User: The target is an ArsR family transcriptional regulator from Acidobacteriota.
Target sequence: MSSGEVEATAKAKPKRAIEVLRDRQGGMSKELKEYFNAQQKVRKALRGALQAGPKTVPQVAAETRIESSAVLWHLMAMRRYGEVTDGPEQDGYVLYRLKGA
Starting binder, the first baseline: SEEEKKRLIRSAVKIYRDNDDRGAFVDILSGMFGISPERANKIVDVIEKGKGKKDVEETVEKVLELLEEFEKEDN

In silico complex, binder last:
């Protein structure tokens, strides 16, 4: 599951402490669960915007009404995991596409 | 390639000028170029310094120079 978080510091292993809390309580707080769900909805919207073909960040932002920095942040995460690839330039912006789209 | 890197930098600079979310961009640049957050912060400083200039390309070149310096330090 792609989170809305950027890769902060790989050496930070708070995962163990967080993992223990999750296991003991049977889950995250309601607020944290809602945050993760919201991030997944953002990624679904980005996939929808790119389904018809390659788009620049401003194009995706305008279509989804998501802030351009958040669009870029998520696209870079999706690119890191191989879901999105970057292509040539349009109007000084990189065109992004879904892999296999 | 250097051309691909330049396209990514130019696009990022233009987006930052439209939406200057520093924290997001430190994370974006760190992931994009495989550099530490500390180094990503230095790149954002260069982008910030260039916001008053109309010529994006000067800022793009300075970011490229800084990335080259990081590679030299690592070798």
């Amino acid at each position: 599951m792609s989170s809305g978080e950027v890769e902060a510091t790989a050496k930070a292993k708070p995962k163990r402490a967080i993992e223990v809390l999750r296991d003991r309580q049977g889950g995250m707080s309601k607020e944290l669960k809602e945050y993760f769900n919201a991030q997944q909805k953002v990624r679904k919207a980005l996939r929808g915007a790119l389904q018809a073909g390659p788009k620049t960040v401003p194009q995706v932002a305008a279509e989804t009404r998501i802030e351009s920095s958040a669009v870029l942040w998520h696209l870079m995460a999706m690119r890191r995991y191989g879901e999105v690839t970057d292509g040539p330039e349009q109007d000084g912006y990189v065109l992004y596409r879904l892999k296999g789209a | 390639s250097e051309e691909e890197k330049k396209r990514l930098i130019r696009s990022a600079v233009k987006i930052y000028r439209d939406n200057d979310d520093r924290g997001a961009f430190v994370d974006i640049l760190s992931g994009m170029f495989g550099i530490s957050p500390e180094r990503a912060n230095k790149i954002v400083d260069v982008i910030e310094k260039g916001k008053g200039k109309k010529d994006v390309e000067e800022t793009v070149e300075k970011v490229l120079e800084l990335l080259e310096e990081f590679e030299k330090e690592d070798n």
No laboratory measurements stand behind any of this: the structures and the effects on binding are all computed predictions. Take R10K first. The binder's Arg10 packs against the target's Glu89 and forms a salt bridge with it. Is the replacement predicted to help or hurt?

Advisor: Neither, by prediction; the variant ranks about level, and the baseline stays as it was. Lys10 keeps both the packing and the salt bridge with target Glu89. Lysine is also positively charged, which probably explains the tie.

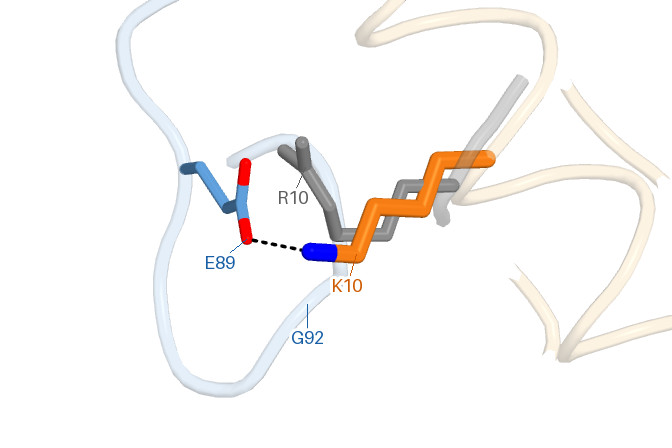
Close-up of R10K, with the old side chain in gray, the new one in orange and the target's Glu89 and Gly92 in blue. These views use one predicted model apiece and draw its polar contacts as dashes; the description keeps to bonds found in a majority of the models.

User: Next, G31D. Gly31 of the binder has no side chain, but its backbone hydrogen-bonds to target Arg80. Had the designers chosen G31D, would the binder be expected to hold the target more firmly?

Advisor: No, far less firmly, according to the prediction, so Gly31 stays. Asp31 does gain a salt bridge with target Arg80, so the contacts alone don't explain the drop. One possibility is that a charged group sits poorly near the target's largely apolar Trp73 and Met76.

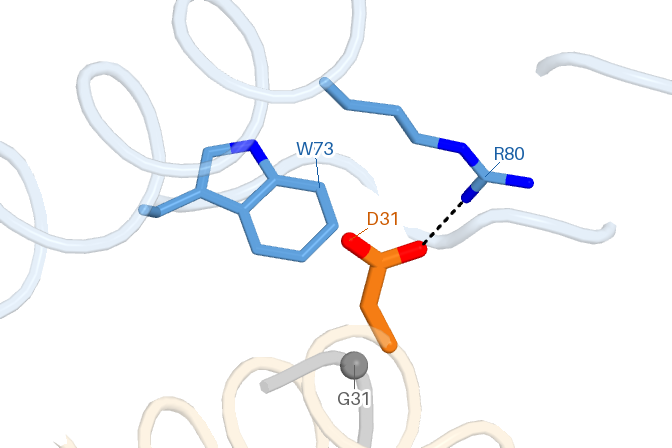
Close-up of G31D with the target's Trp73 and Arg80.

User: Now I15T. The binder's Ile15 packs against Val57, Ser68, Leu72 and Tyr93 of the target. Does I15T reduce predicted binding?

Advisor: Yes, it reduces it by a large margin, and the baseline keeps Ile15. The model finds no reliable placement for the variant, so there are no new contacts to read. Threonine is smaller and more polar than isoleucine, so it probably fills this mostly apolar site less well.

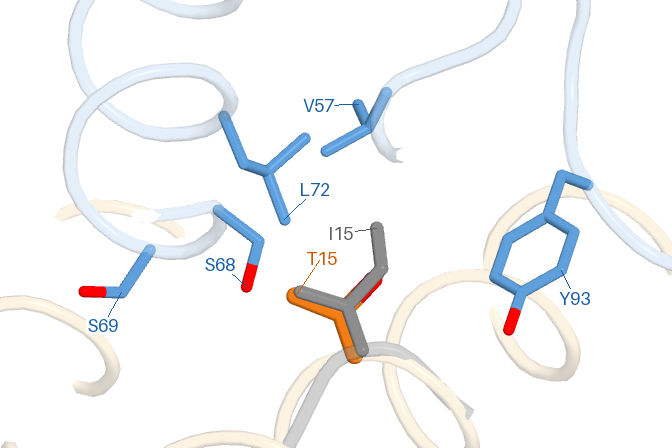
Close-up of I15T, laid onto the earlier design's pose, with the target's Val57, Ser68, Ser69, Leu72 and Tyr93.

User: Two replacements together: R7Y + K14Y. In the binder, Arg7 packs on target Glu89, and Lys14 packs on target Gly92 and Tyr93. Classify the variant as affinity-enhancing, affinity-reducing or neutral.

Advisor: Affinity-reducing, with a large predicted loss; neither replacement is carried forward. The variant's pose is too uncertain to give contacts for either tyrosine. Losing Arg7's positive charge beside the acidic Glu89 may contribute, but the pair cannot show which replacement matters more.

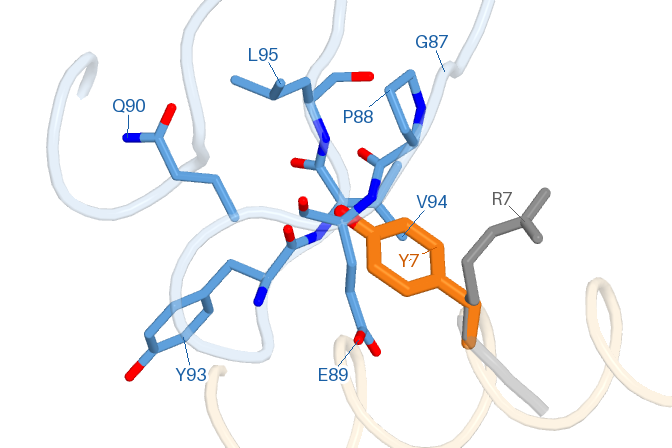
Close-up of R7Y, laid onto the earlier design's pose, with target residues including Glu89, Tyr93 and Val94.

User: Then take position 7 alone, with R7F. The old residue is the same Arg7, packed on target Glu89. Is it predicted to help or hurt?

Advisor: It hurts, and the predicted loss is large, so Arg7 remains in the baseline. Again the model cannot place the variant with confidence. Phenylalanine offers no charge to pair with Glu89, a likely reason. Replacing Arg7 can evidently be costly by itself, though this doesn't clear K14Y of blame in the previous pair.

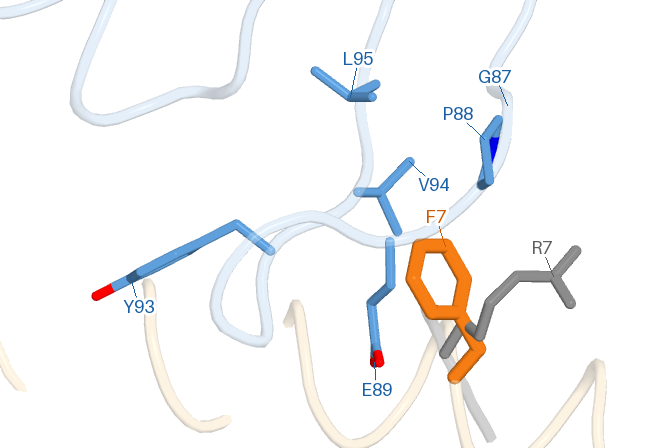
Close-up of R7F, laid onto the earlier design's pose, with target residues including Pro88, Glu89 and Tyr93.

User: Consider I15N + D21Y. Ile15 fills the site formed by target Val57, Ser68, Leu72 and Tyr93, while the binder's Asp21, in a loop, makes only slight contact with target Ser69. With both replacements, would the binder be expected to hold on more firmly?

Advisor: No, much less firmly in the prediction, and the baseline is unchanged. Neither new side chain has a dependable position at the interface. Asparagine's polarity probably suits the Ile15 site badly, in keeping with the threonine result, but D21Y was never tried alone and may share the blame.

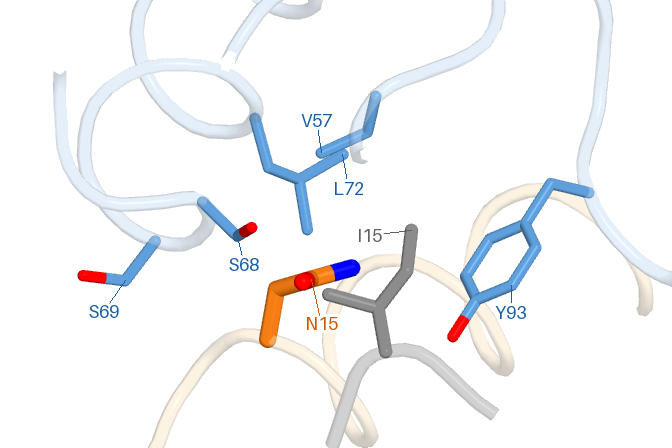
Close-up of I15N with the target's Val57, Ser68, Ser69, Leu72 and Tyr93.

User: What about S11H? The binder's Ser11 packs on target Tyr93 and Val94, and its side chain hydrogen-bonds to the backbone of Val94. Does the replacement reduce predicted binding?

Advisor: Yes, it reduces it greatly, so Ser11 stays. No trustworthy pose emerges for His11. Histidine is much bulkier than serine, and a likely reading is that there is too little room for it here.

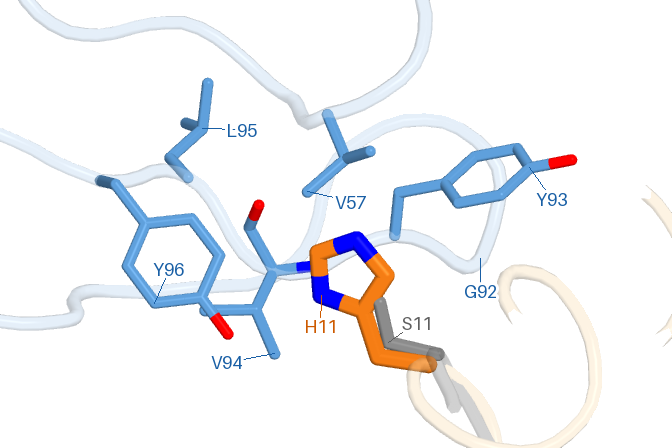
Close-up of S11H, laid onto the earlier design's pose, with target residues including Gly92, Tyr93 and Val94.

User: Another pair: R7H + F25Y. Arg7 packs on target Glu89; the binder's Phe25 packs on target Ser69 and Leu72. Enhancing, reducing or neutral?

Advisor: Affinity-reducing by prediction, again by a wide margin, and the baseline keeps Arg7 and Phe25. The model doesn't settle on a position for either new residue. Histidine is a weaker carrier of positive charge than arginine, which may matter beside Glu89. How much F25Y adds is unknown.

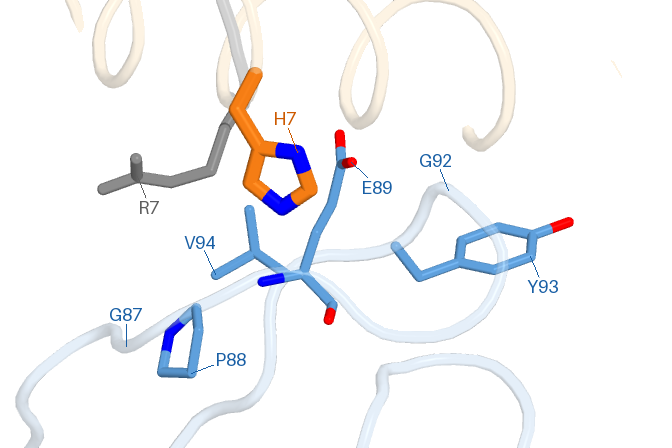
Close-up of R7H, laid onto the earlier design's pose, with target residues including Glu89, Gly92 and Tyr93.

User: Back to position 31, with G31L. Gly31 offers the target only its backbone hydrogen bond to Arg80. Is G31L predicted to help or hurt?

Advisor: It helps, a plain predicted gain, so G31L is carried forward and the baseline now has Leu31. The new side chain packs on target Trp73, Met76 and Ala77. An apolar side chain meeting apolar neighbors is the likely reason. Elsewhere, the binder's Arg7 gains a hydrogen bond to the backbone of target Gly87, and Asn19 gains one to target Ser68.

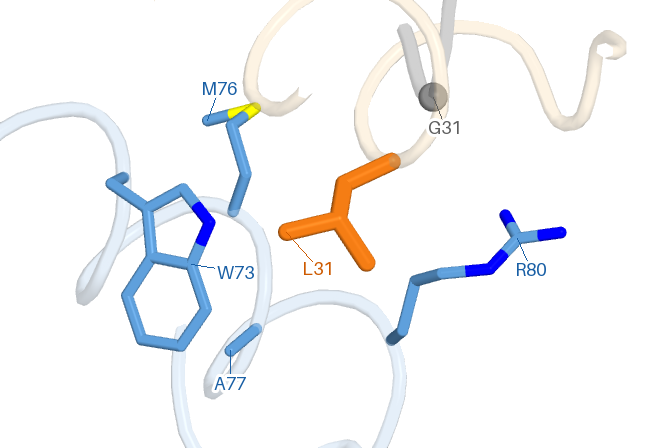
Close-up of G31L with the target's Trp73, Met76, Ala77 and Arg80.

User: On that new baseline, take K14I + D18P. Lys14's side chain now hydrogen-bonds to the backbone of target Asp91 and still packs on Gly92 and Tyr93. The binder's Asp18 only grazes target Tyr93. Would this variant be expected to grip more firmly?

Advisor: No, far less firmly, on the prediction; both replacements are dropped. Neither Ile14 nor Pro18 can be placed reliably. Proline tends to disturb a helix, and position 18 lies in one, so that may be part of the cause. The pair doesn't reveal how the loss divides.

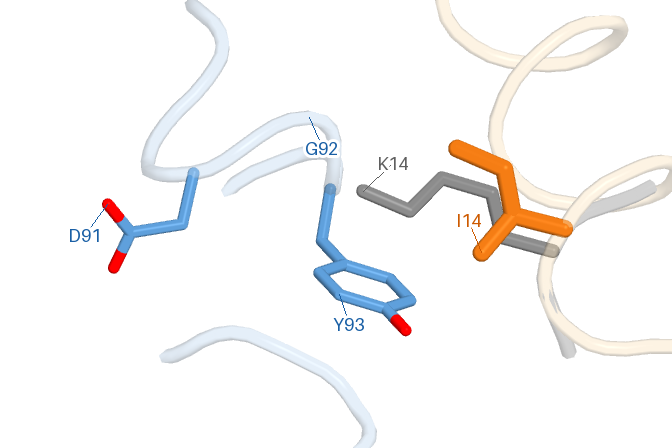
Close-up of K14I, laid onto the earlier design's pose, with the target's Asp91, Gly92 and Tyr93.

User: Now I15F + N19Q. Ile15 packs on target Val57, Ser68, Leu72 and Tyr93, and the binder's Asn19 hydrogen-bonds to target Ser68. Does the variant reduce predicted binding?

Advisor: Yes, it reduces it severely, and the baseline stands. The prediction offers no firm contacts for Phe15 or Gln19. Both new side chains are larger than the old ones, so crowding is a reasonable guess, though it can't be pinned on one position.

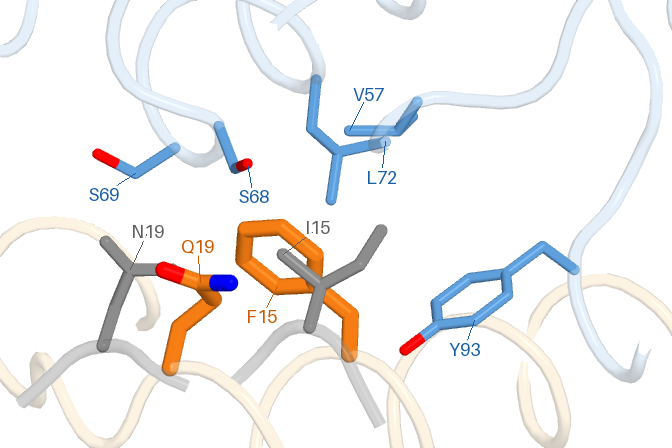
Close-up of I15F + N19Q with the target's Val57, Ser68, Ser69, Leu72 and Tyr93.

User: Try E4R + D27E. In the current baseline the binder's Glu4 has no steady contact with the target, and its Asp27 touches target Trp73 only lightly. How would you classify this one?

Advisor: Affinity-enhancing, a plain predicted gain. Both replacements are carried forward, so the baseline now has Arg4, Glu27 and Leu31. Arg4 forms a salt bridge with target Asp86, despite lying near the like-charged Arg79, and Glu27 hydrogen-bonds to Trp73. Those added polar contacts probably outweigh two losses: Asn19's hydrogen bond to Ser68 and Leu31's packing on Ala77. The two replacements arrive together, so neither can claim the gain.

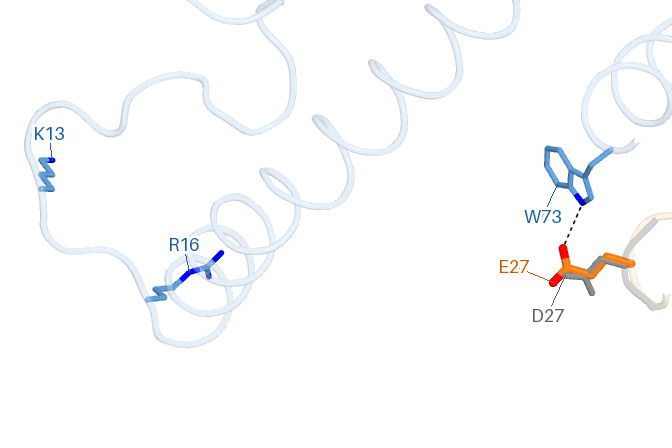
Close-up of D27E with the target's Lys13, Arg16 and Trp73.

User: Position 14 alone now, with K14M. Lys14 hydrogen-bonds to the backbone of target Asp91 and packs on Gly92 and Tyr93. Is the replacement predicted to help or hurt?

Advisor: Neither; the variant is predicted to bind about as well, and the baseline retains Lys14. Met14 loses the hydrogen bond but still packs on target Gly92 and Tyr93. Methionine is also long and flexible, which may be why the packing survives. A positive charge here seems dispensable.

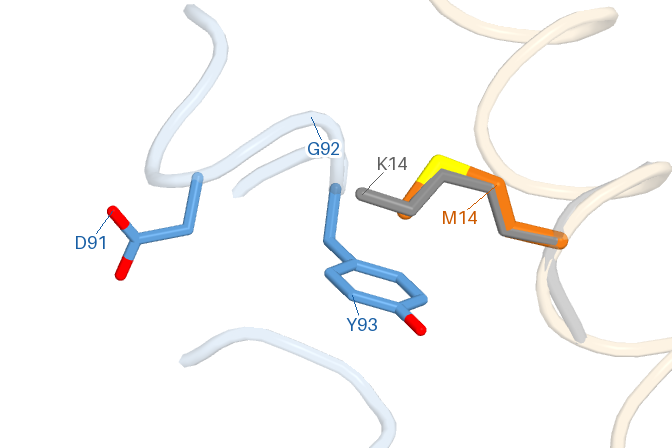
Close-up of K14M with the target's Asp91, Gly92 and Tyr93.

User: And S11P? Ser11 packs on target Tyr93 and Val94 and hydrogen-bonds through its side chain to Val94's backbone. Would the binder be expected to hold more firmly with proline there?

Advisor: No, the prediction has it holding far less firmly, and Ser11 stays. The model gives no settled pose for Pro11. Proline has no hydroxyl to replace serine's hydrogen bond and fits poorly within a helix, so a loss is unsurprising.

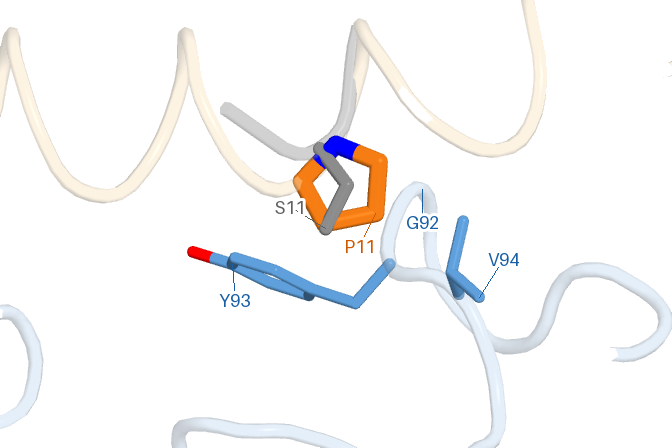
Close-up of S11P, laid onto the earlier design's pose, with the target's Gly92, Tyr93 and Val94.

User: Take D18N, where Asp18 makes only a light contact with target Tyr93. Does this replacement reduce predicted binding?

Advisor: No, predicted binding holds at about the same level, and the baseline keeps Asp18. Asn18 touches Tyr93 just as lightly. The two side chains are nearly the same size, and the negative charge appears to matter little here.

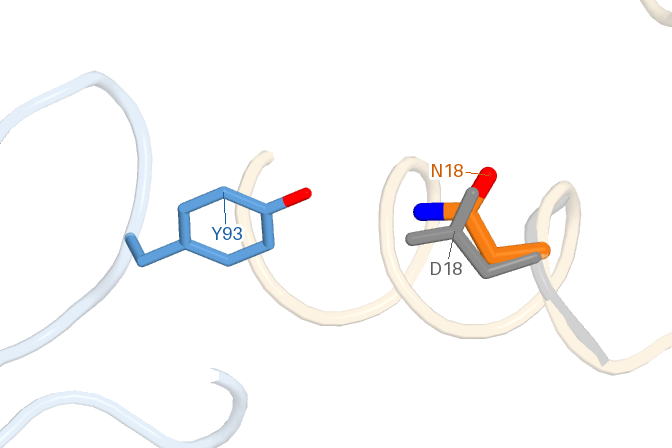
Close-up of D18N with the target's Tyr93.

User: Position 14 again, with K14E. The old Lys14 has its hydrogen bond to Asp91's backbone and its packing on target Gly92 and Tyr93. Enhancing, reducing or neutral?

Advisor: Affinity-reducing, with a large predicted drop, so Lys14 remains. Glu14 has no position the model trusts. A negative charge near the target's acidic Asp91 is probably unfavorable. That fits with neutral methionine being tolerated.

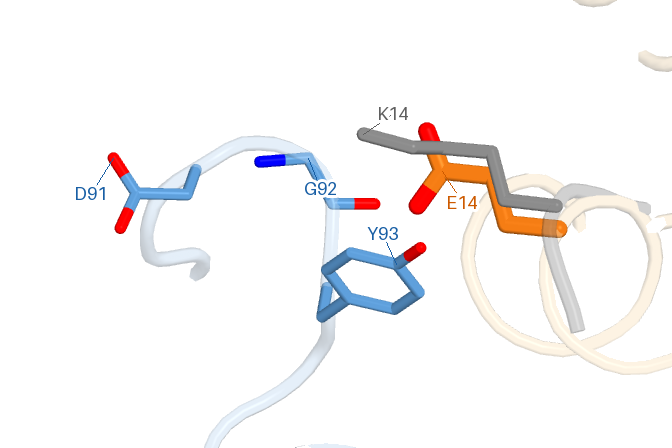
Close-up of K14E, laid onto the earlier design's pose, with the target's Asp91, Gly92 and Tyr93.

User: Consider R10Q + L31Y. Arg10 packs on and forms a salt bridge with target Glu89; Leu31 packs on target Trp73 and Met76. Is the pair predicted to help or hurt?

Advisor: It hurts badly, by prediction, and the baseline is kept. Gln10, being uncharged, cannot form the salt bridge and makes only faint contact with Glu89, a likely part of the loss. Tyr31 shifts to Met76, Ala77 and Arg80, leaving Trp73. Lys14 gains a hydrogen bond to Gly92's backbone, but Arg7 loses its contacts with Gly87 and Pro88, and Ser11 its hydrogen bond to Val94. The shares of the two replacements remain unknown.

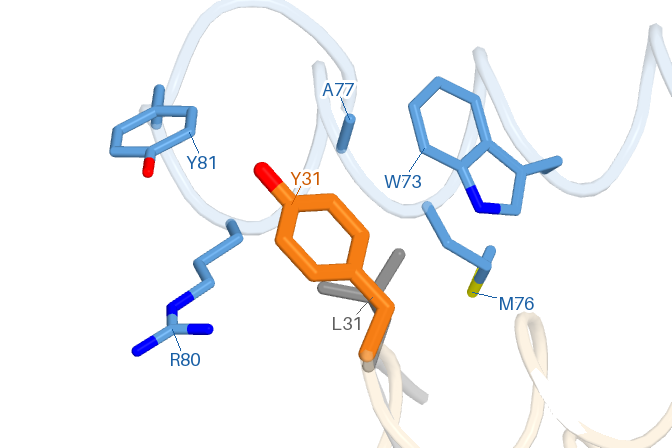
Close-up of L31Y with target residues including Trp73, Met76, Ala77 and Arg80.

User: Now I15L + F25V. Ile15 packs on target Val57, Ser68, Leu72 and Tyr93, and Phe25 packs on target Leu72. Would this variant be expected to bind more firmly?

Advisor: No, far less firmly in the prediction, and neither replacement is adopted. No clear placement comes out for Leu15 or Val25. Both remain apolar, so polarity isn't the issue; a change in size or shape may be, but the pair leaves the culprit open.

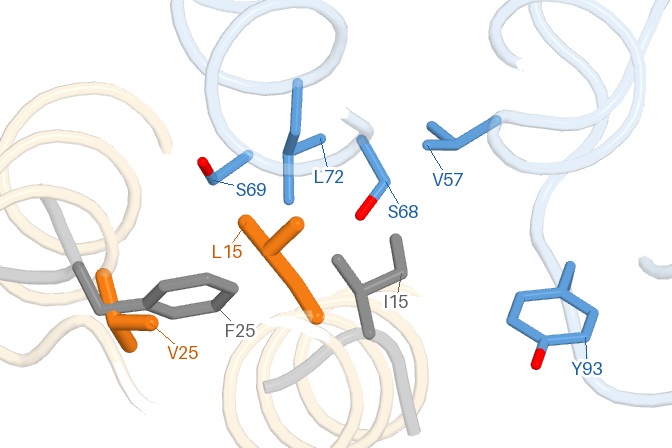
Close-up of I15L + F25V, laid onto the earlier design's pose, with the target's Val57, Ser68, Ser69, Leu72 and Tyr93.

User: Which design is the overall best, then?

Advisor: The baseline carrying E4R, D27E and G31L, which is predicted to bind far better than the starting design.
Final binder sequence: SEERKKRLIRSAVKIYRDNDDRGAFVEILSLMFGISPERANKIVDVIEKGKGKKDVEETVEKVLELLEEFEKEDN

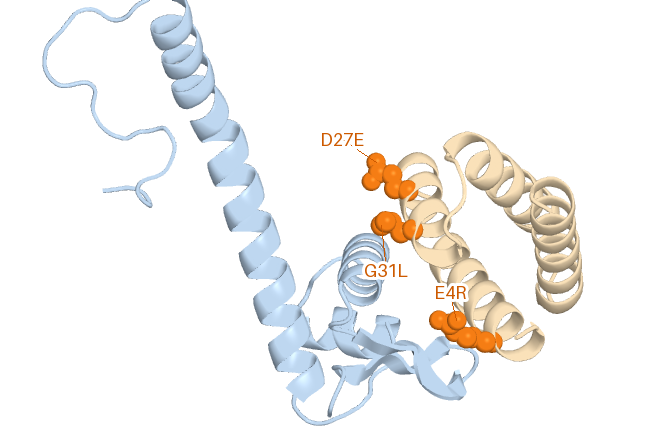
The whole final complex, with the target in pale blue, the binder in pale orange, and the side chains that differ from the start, at positions 4, 27 and 31, as orange spheres.

User: What does this target want from a binder?

Advisor: The predictions favor positive charge facing the target's acidic Glu89. Arg7 should stay, since phenylalanine alone is costly there and the pairs with tyrosine or histidine also fail. At position 10, arginine and lysine serve equally well; glutamine appears only in a losing pair.

Position 15 wants isoleucine against Val57, Ser68, Leu72 and Tyr93. Threonine fails alone, while asparagine, phenylalanine and leucine fail in company, so their own costs are less certain. Phe25, beside Leu72, is also best kept, though it was tested only in pairs.

Position 11 wants small, polar serine near Tyr93 and Val94, not histidine or proline. Position 14 accepts lysine or methionine over Gly92 and Tyr93, but not glutamate. Position 18 tolerates aspartate or asparagine.

Position 31 favors leucine against Trp73 and Met76; aspartate is poor, and tyrosine is doubtful. Arg4, facing Asp86, and Glu27, facing Trp73, are favored as a pair, with their separate contributions unresolved.

Above all, avoid putting negative charge near Asp91, trading away Arg7, or disturbing the snug sites around Ile15 and Ser11.